# Substitutions in a nanobody designed against a DUF982 domain-containing protein

The target is a DUF982 domain-containing protein from Labrys: MHVHIWSSPVRLKNGAGQPRIIATTEEAANFLLLNWPIETGEKFVEARRACLDVVNGIRPPDDARQAFIDACEEAGLSVVS

The starting nanobody, numbered sequentially along its chain: QVQLQESGGGLVQAGGSLRLSCAAAGRTSSIILMGWFRQAPGKEREFVGTMWSKTGAIYYADSVKGRFIISRDNAKNTVYLQMNSLKPEDTAVYYCAAVAFTGGPGDVSKYWGQGTQVTVSS

All structures and binding outcomes described here are computed predictions, and none has been measured.

1. G106Y, in the binder's CDR3, is predicted to stabilize the complex relative to the starting design. Glycine has no side chain and only grazes target R48 and L52. Tyrosine lies against R49, L52 and D53 of a target helix and hydrogen-bonds to D53. It probably suits this mixed surface because its ring can cover leucine and the aliphatic stem of arginine while its polar tip can meet a carboxylate. This mutant becomes the parent, the best design so far, on which the next is built and against which it is judged.

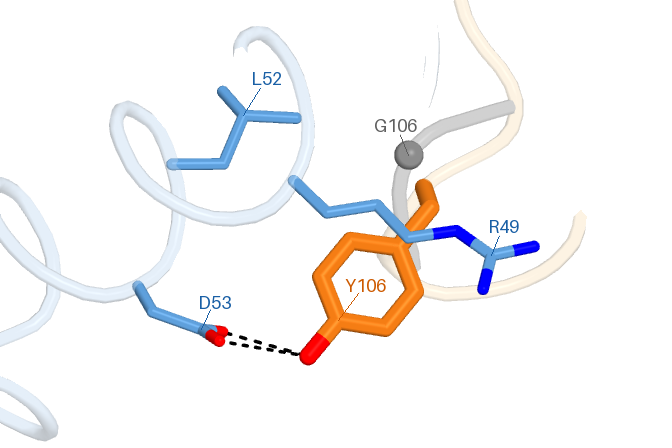
G106Y with target R49, L52 and D53, showing the old side chain in gray, the new one in orange and target residues in blue. Here and below, any dashes link polar atoms that lie close in one sampled model; a bond that most other predictions lack is treated as absent in the text.

2. L33Y, in CDR1, is predicted to weaken binding. The binder's leucine rests on target L34, whereas tyrosine reaches target N30, L33 and L34 and hydrogen-bonds to the backbone of A29. Binder A97 also meets target L34, and binder K110 forms a salt bridge with target E39. These gains do not explain the result, although burying a hydroxyl beside the target's leucines may cost more than its hydrogen bond returns. The parent is kept.

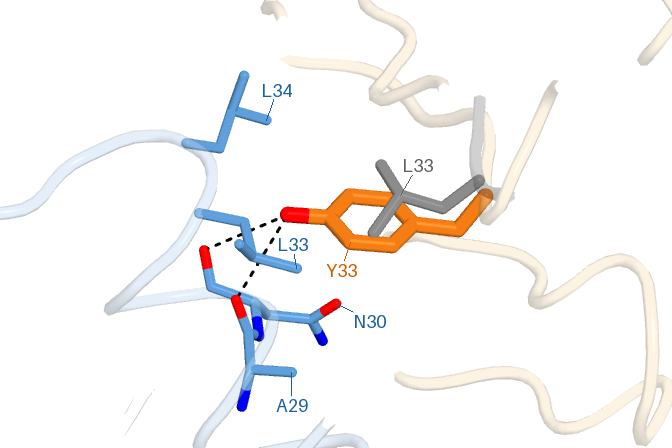
L33Y with target A29, N30, L33 and L34.

3. Y106M is predicted to destabilize the complex. Methionine only brushes target V45, R48 and R49, giving up the tyrosine's close fit and its hydrogen bond to D53. Binder I32 gains contact with target L52, but a flexible, nonpolar chain seems a poor replacement for a flat ring with a polar tip. Tyrosine stays.

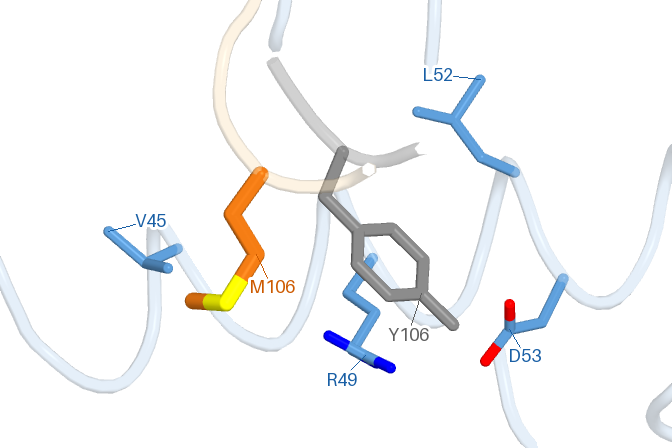
Y106M with target V45, R49, L52 and D53.

4. For Y106N, the prediction is weaker binding. Asparagine keeps the contact with target R49 but loses L52 and D53, and binder I32 again meets L52. The amide can form hydrogen bonds, yet it is probably too short to span the tyrosine's site. Neither polarity nor hydrophobicity alone appears to suffice here, and the parent is unchanged.

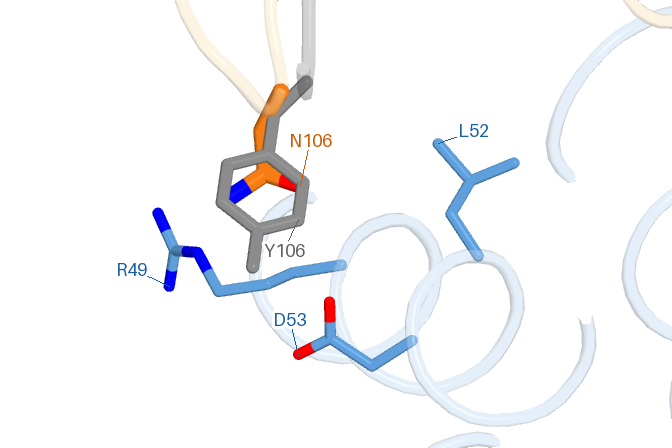
Y106N with target R49, L52 and D53.

5. T55L, in CDR2, leaves predicted binding about the same. Threonine skims target M1, H2 and E26, while leucine makes firmer contact with H2, in the N-terminal loop, and with E26. Both partners are polar, which may be why the added hydrocarbon earns little. The substitution is not carried forward.

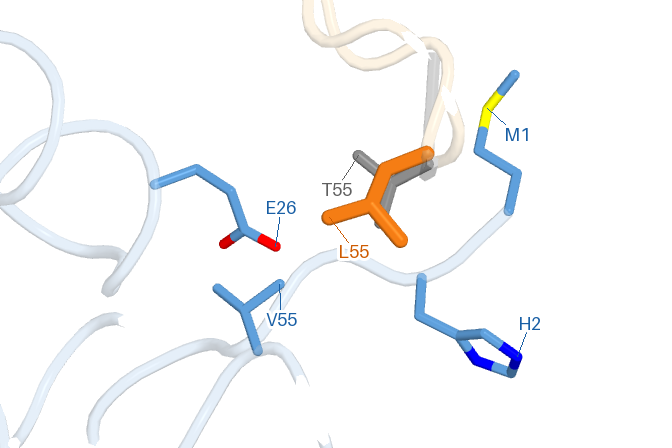
T55L with target M1, H2, E26 and V55.

6. T50K+K54R+Y106F+V108E is predicted to destabilize the complex severely. The mutant has no reliable placement on the target, so only the parent's contacts offer clues. In CDR2, T50 fits against target N30 and hydrogen-bonds to it, leaving perhaps little room for lysine, while K54 only skirts target V55 and N56. In CDR3, phenylalanine removes the hydroxyl suited to target D53, and V108E puts a charge near target L33 and L52. Any of these substitutions could contribute, and none is kept.

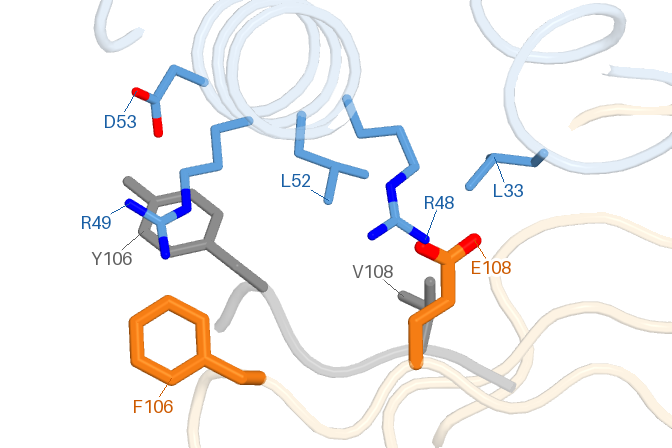
Y106F and V108E, laid onto the parent's pose, with target L33, R48, R49, L52 and D53.

7. I32Q+T50D+F101M+V108G is predicted to weaken binding greatly. Again no dependable arrangement of the two proteins emerges. In the parent, I32 of CDR1 and F101 and V108 of CDR3 all lightly touch target L52, so replacing them together may thin the nonpolar cover around it. T50D also introduces a charge where threonine meets target N30. The effects cannot be separated, and the parent stands.

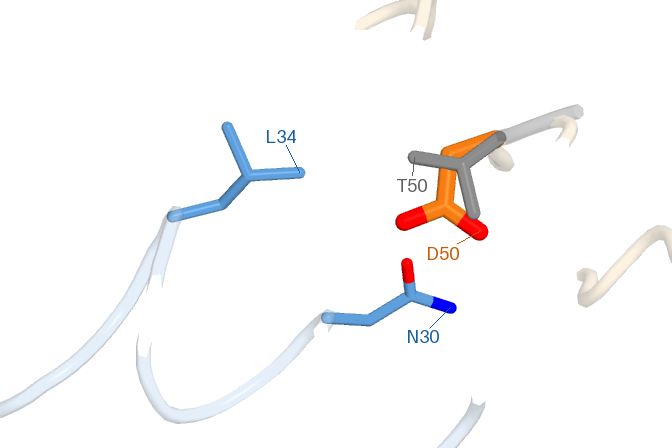
T50D, laid onto the parent's pose, with target N30 and L34.

8. With V99F, in CDR3, the complex is predicted to be less stable. Valine contacts both target L33 and L34, but phenylalanine holds only L34, and binder L33 and K110 lose their own contacts with that residue. New contacts from binder I32, K54 and A57 to target L52, N56 and E26, respectively, do not compensate. The ring probably crowds a site that the compact valine shares with its neighbors. Valine is retained.

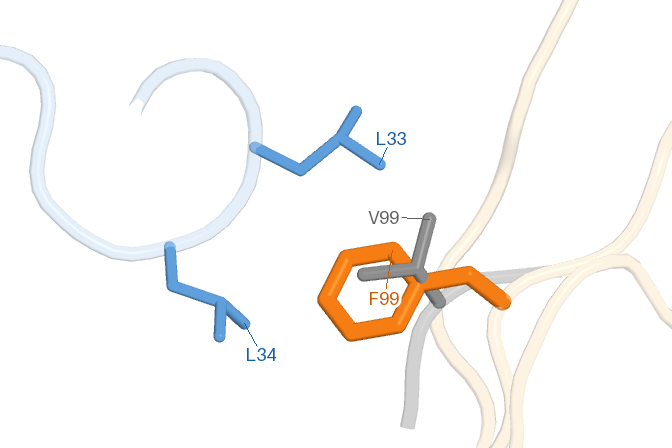
V99F with target L33 and L34.

9. L33P+K54R+Y59L+F101D is predicted to weaken binding. Proline at binder position 33 gives up the contact with target L34. In CDR2, L59 touches target E26, E27 and N30 but lacks the tyrosine's hydrogen bond to T24, and W52 loses both its hydrogen bond to target N30 and its contact with V55. There are gains too: binder R54 hydrogen-bonds to target N56, D101 forms a salt bridge with target R49, and the T55 backbone bonds to that of target H2. The losses along the target's helices may outweigh these, but no single substitution can be blamed. The mutant is set aside.

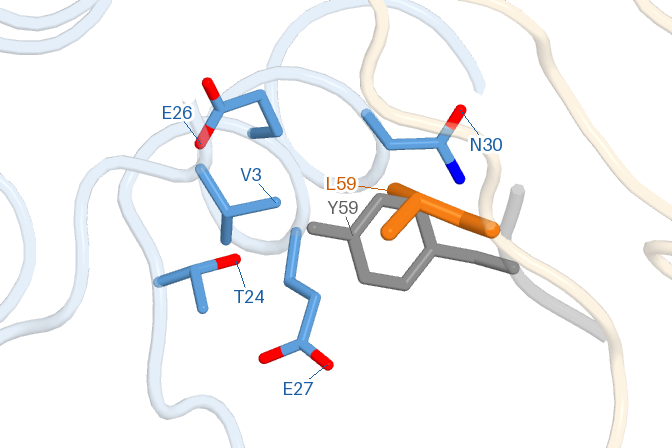
Y59L with target V3, T24, E26, E27 and N30.

10. Y59N is predicted to strengthen binding. Tyrosine lies across target E26 and E27 and hydrogen-bonds to T24, and asparagine exchanges all of this for a hydrogen bond to N30. Nearby, binder A57 comes against target E26, and the backbones of binder T55 and target H2 form a hydrogen bond. A small polar residue may suit this acidic surface while letting CDR2 settle closer. This mutant is the new parent.

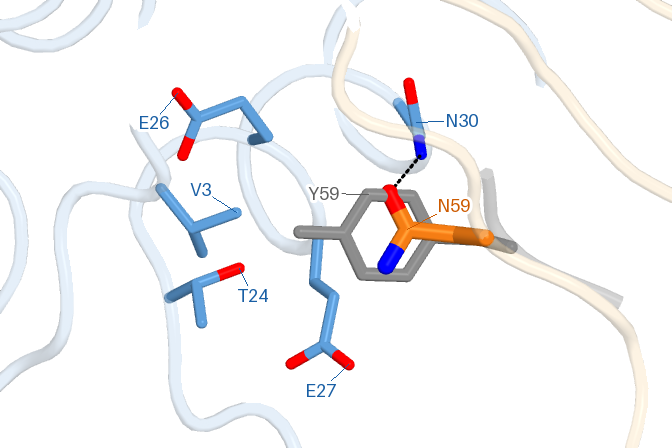
Y59N with target V3, T24, E26, E27 and N30.

11. A57Y, also in CDR2, is predicted to destabilize the complex. Tyrosine keeps the alanine's contact with target E26 and adds V3, but binder W52 and N59 both lose their hydrogen bonds to target N30. The added bulk seems to displace the loop, buying a contact at the edge at the expense of more central ones. Alanine stays.

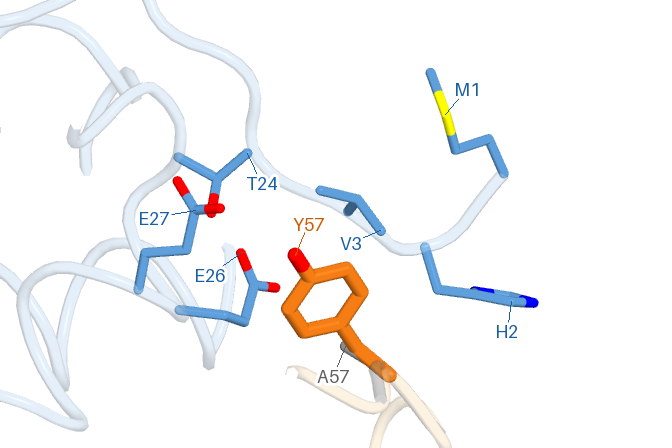
A57Y with target M1, H2, V3, T24, E26 and E27.

12. A large loss of binding is predicted for W52V. In the parent, this CDR2 tryptophan bridges the target's helices, touching E26, A29, L33 and V55 and hydrogen-bonding to N30. Valine has neither that breadth nor a side-chain hydrogen-bond donor, and the mutant cannot be positioned with confidence. Tryptophan appears to be an anchor, and it is retained.

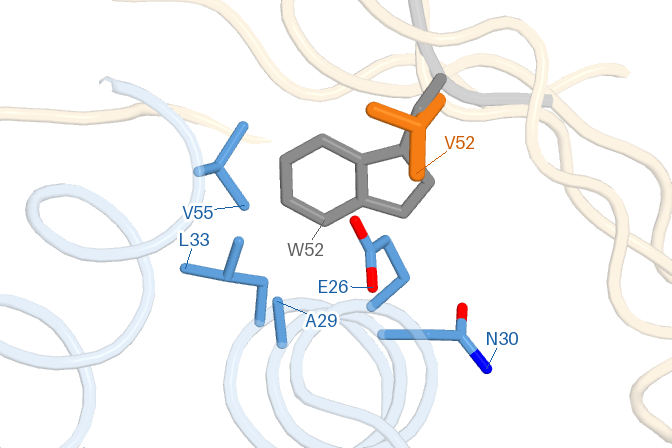
W52V with target E26, A29, N30, L33 and V55.

13. W52Y+T55Y+N59H+Y106S is predicted to destabilize the complex markedly. The binding geometry becomes uncertain, so new contacts cannot be assigned. Tyrosine offers a smaller ring than the W52 indole, and serine is unlikely to span target R49, L52 and D53. Larger side chains also arrive at binder positions 55 and 59, beside target H2 and N30. Altering both aromatic anchors at once is a plausible cause, though no substitution is isolated. The parent remains.

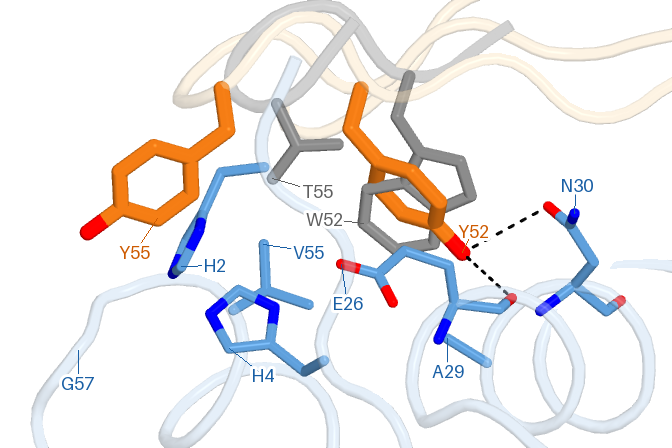
W52Y and T55Y with target H2, H4, E26, A29, N30, V55 and G57.

14. L33F+T55S+F101Y is predicted to stabilize the complex. Binder F33 extends the leucine's contact with target L34 to N30 and L33, much as tyrosine did but with no hydroxyl to bury. S55 hydrogen-bonds to target E26 in place of the threonine's backbone bond to H2. Y101 hydrogen-bonds to target N56, whereas phenylalanine only grazed L52, and binder A57 gains target V3. The improvement comes although binder W52 loses contact with target L33, and binder K54 and N59 lose their hydrogen bonds to target N56 and N30. Credit belongs to the three substitutions as a group, and all pass into the new parent.

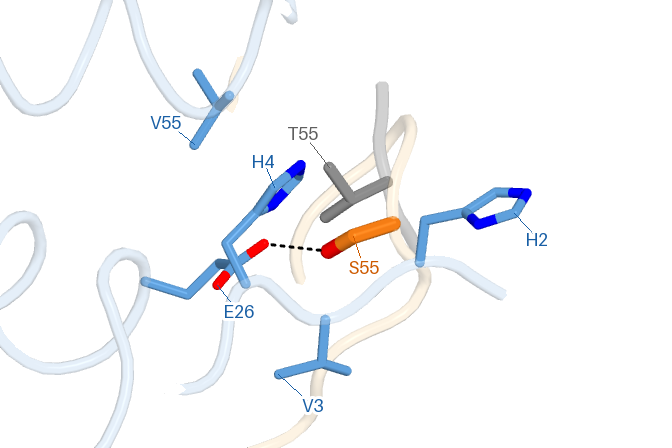
T55S with target H2, V3, H4, E26 and V55.

15. K110R, in CDR3, has no appreciable effect on predicted binding. Both side chains lean on target L34, probably through their aliphatic stems, and both carry a positive charge. Binder N59 regains its hydrogen bond to target N30 without evident benefit, suggesting that this bond is not decisive. The parent keeps its lysine.

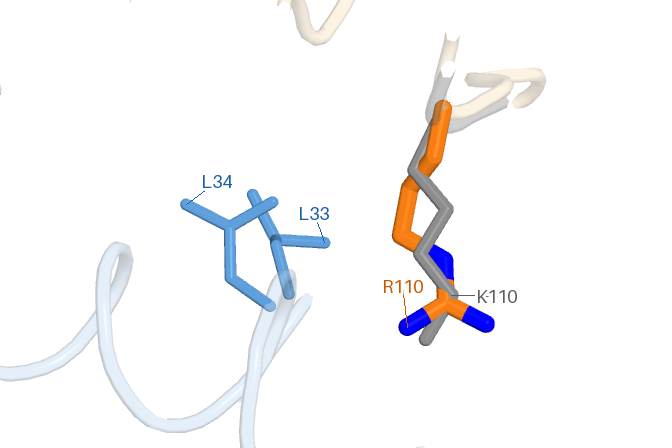
K110R with target L33 and L34.

16. S53K+K54V+P105R+K110R is predicted to strengthen binding. In CDR2, position 53 makes no lasting contact before or after, and V54 brushes target M1 where lysine brushed V55 and N56. In CDR3, R105 extends the proline's faint contact with target L52 to D53 and I58. R110 now covers target L33 as well as L34, and binder V108 settles against target L52. Because K110R alone changed little, the gain probably depends on one or more of the other substitutions, perhaps through loop shape, but the contacts do not reveal which. This mutant becomes the parent.

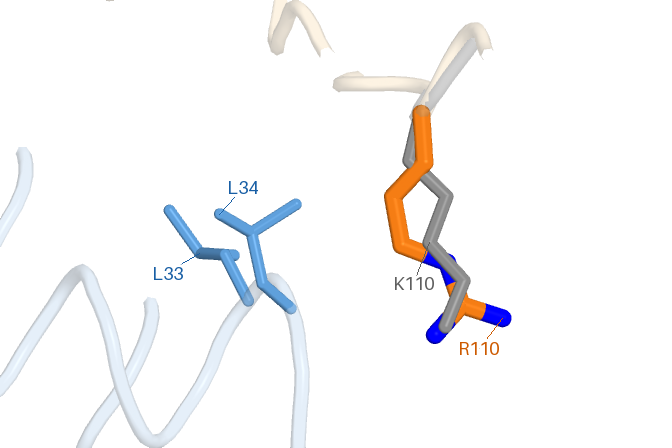
K110R, as part of the combined mutant, with target L33 and L34.

17. W52E is predicted to weaken binding drastically. The parent's tryptophan sits against target E26, A29 and V55 and hydrogen-bonds to N30, whereas the mutant yields no trustworthy model of the complex. Glutamate removes the broad ring and would put a negative charge close to target E26. Since uncharged valine also fares very badly, loss of the indole may be explanation enough. The parent is kept.

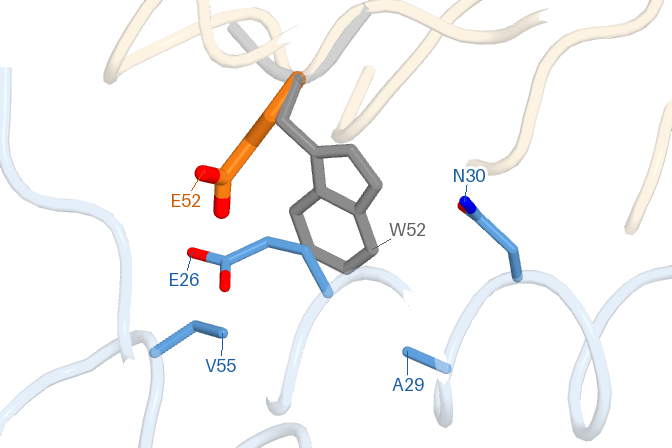
W52E, laid onto the parent's pose, with target E26, A29, N30 and V55.

The best design overall is mutant 16, which carries L33F+S53K+K54V+T55S+Y59N+F101Y+P105R+G106Y+K110R. Its interface is modelled with confidence, and it is predicted to bind far better than the starting nanobody.

Its sequence is: QVQLQESGGGLVQAGGSLRLSCAAAGRTSSIIFMGWFRQAPGKEREFVGTMWKVSGAINYADSVKGRFIISRDNAKNTVYLQMNSLKPEDTAVYYCAAVAYTGGRYDVSRYWGQGTQVTVSS

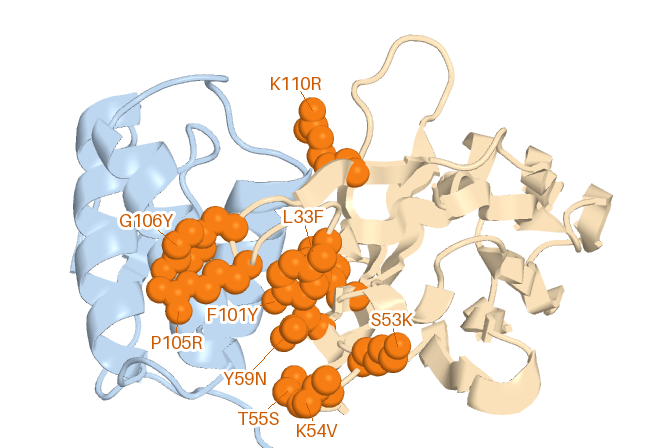
The whole final complex, with the target in pale blue, the binder in pale orange and side chains that differ from the start as orange spheres.

Against this target, the predictions favor two aromatic anchors on the binder. Tryptophan at position 52 covers target E26, A29 and V55 and hydrogen-bonds to N30. Tyrosine at 106 spans target R49, L52 and D53 and hydrogen-bonds to D53. They also favor nonpolar cover for the target's leucines: binder F33, framework F37, a compact V99 and probably the stem of R110 gather around target L34, while V108 meets target L52.

The polar surface around target E26, E27 and N30 appears to suit small side chains. In the final design, binder T50 hydrogen-bonds to N30, S55 to E26 and the H2 backbone, and N59 to E27, while A57 fits against V3 and E26. Binder Y101 adds a hydrogen bond to target N56. Of the retained substitutions, only G106Y and Y59N show a predicted benefit on their own; the rest are supported as groups.

The predictions argue against replacing either anchor with a smaller or nonaromatic residue, against large rings at binder positions 57 and 99, and against tyrosine at 33. They favor side chains that fit without displacing their neighbors over those that merely add a contact.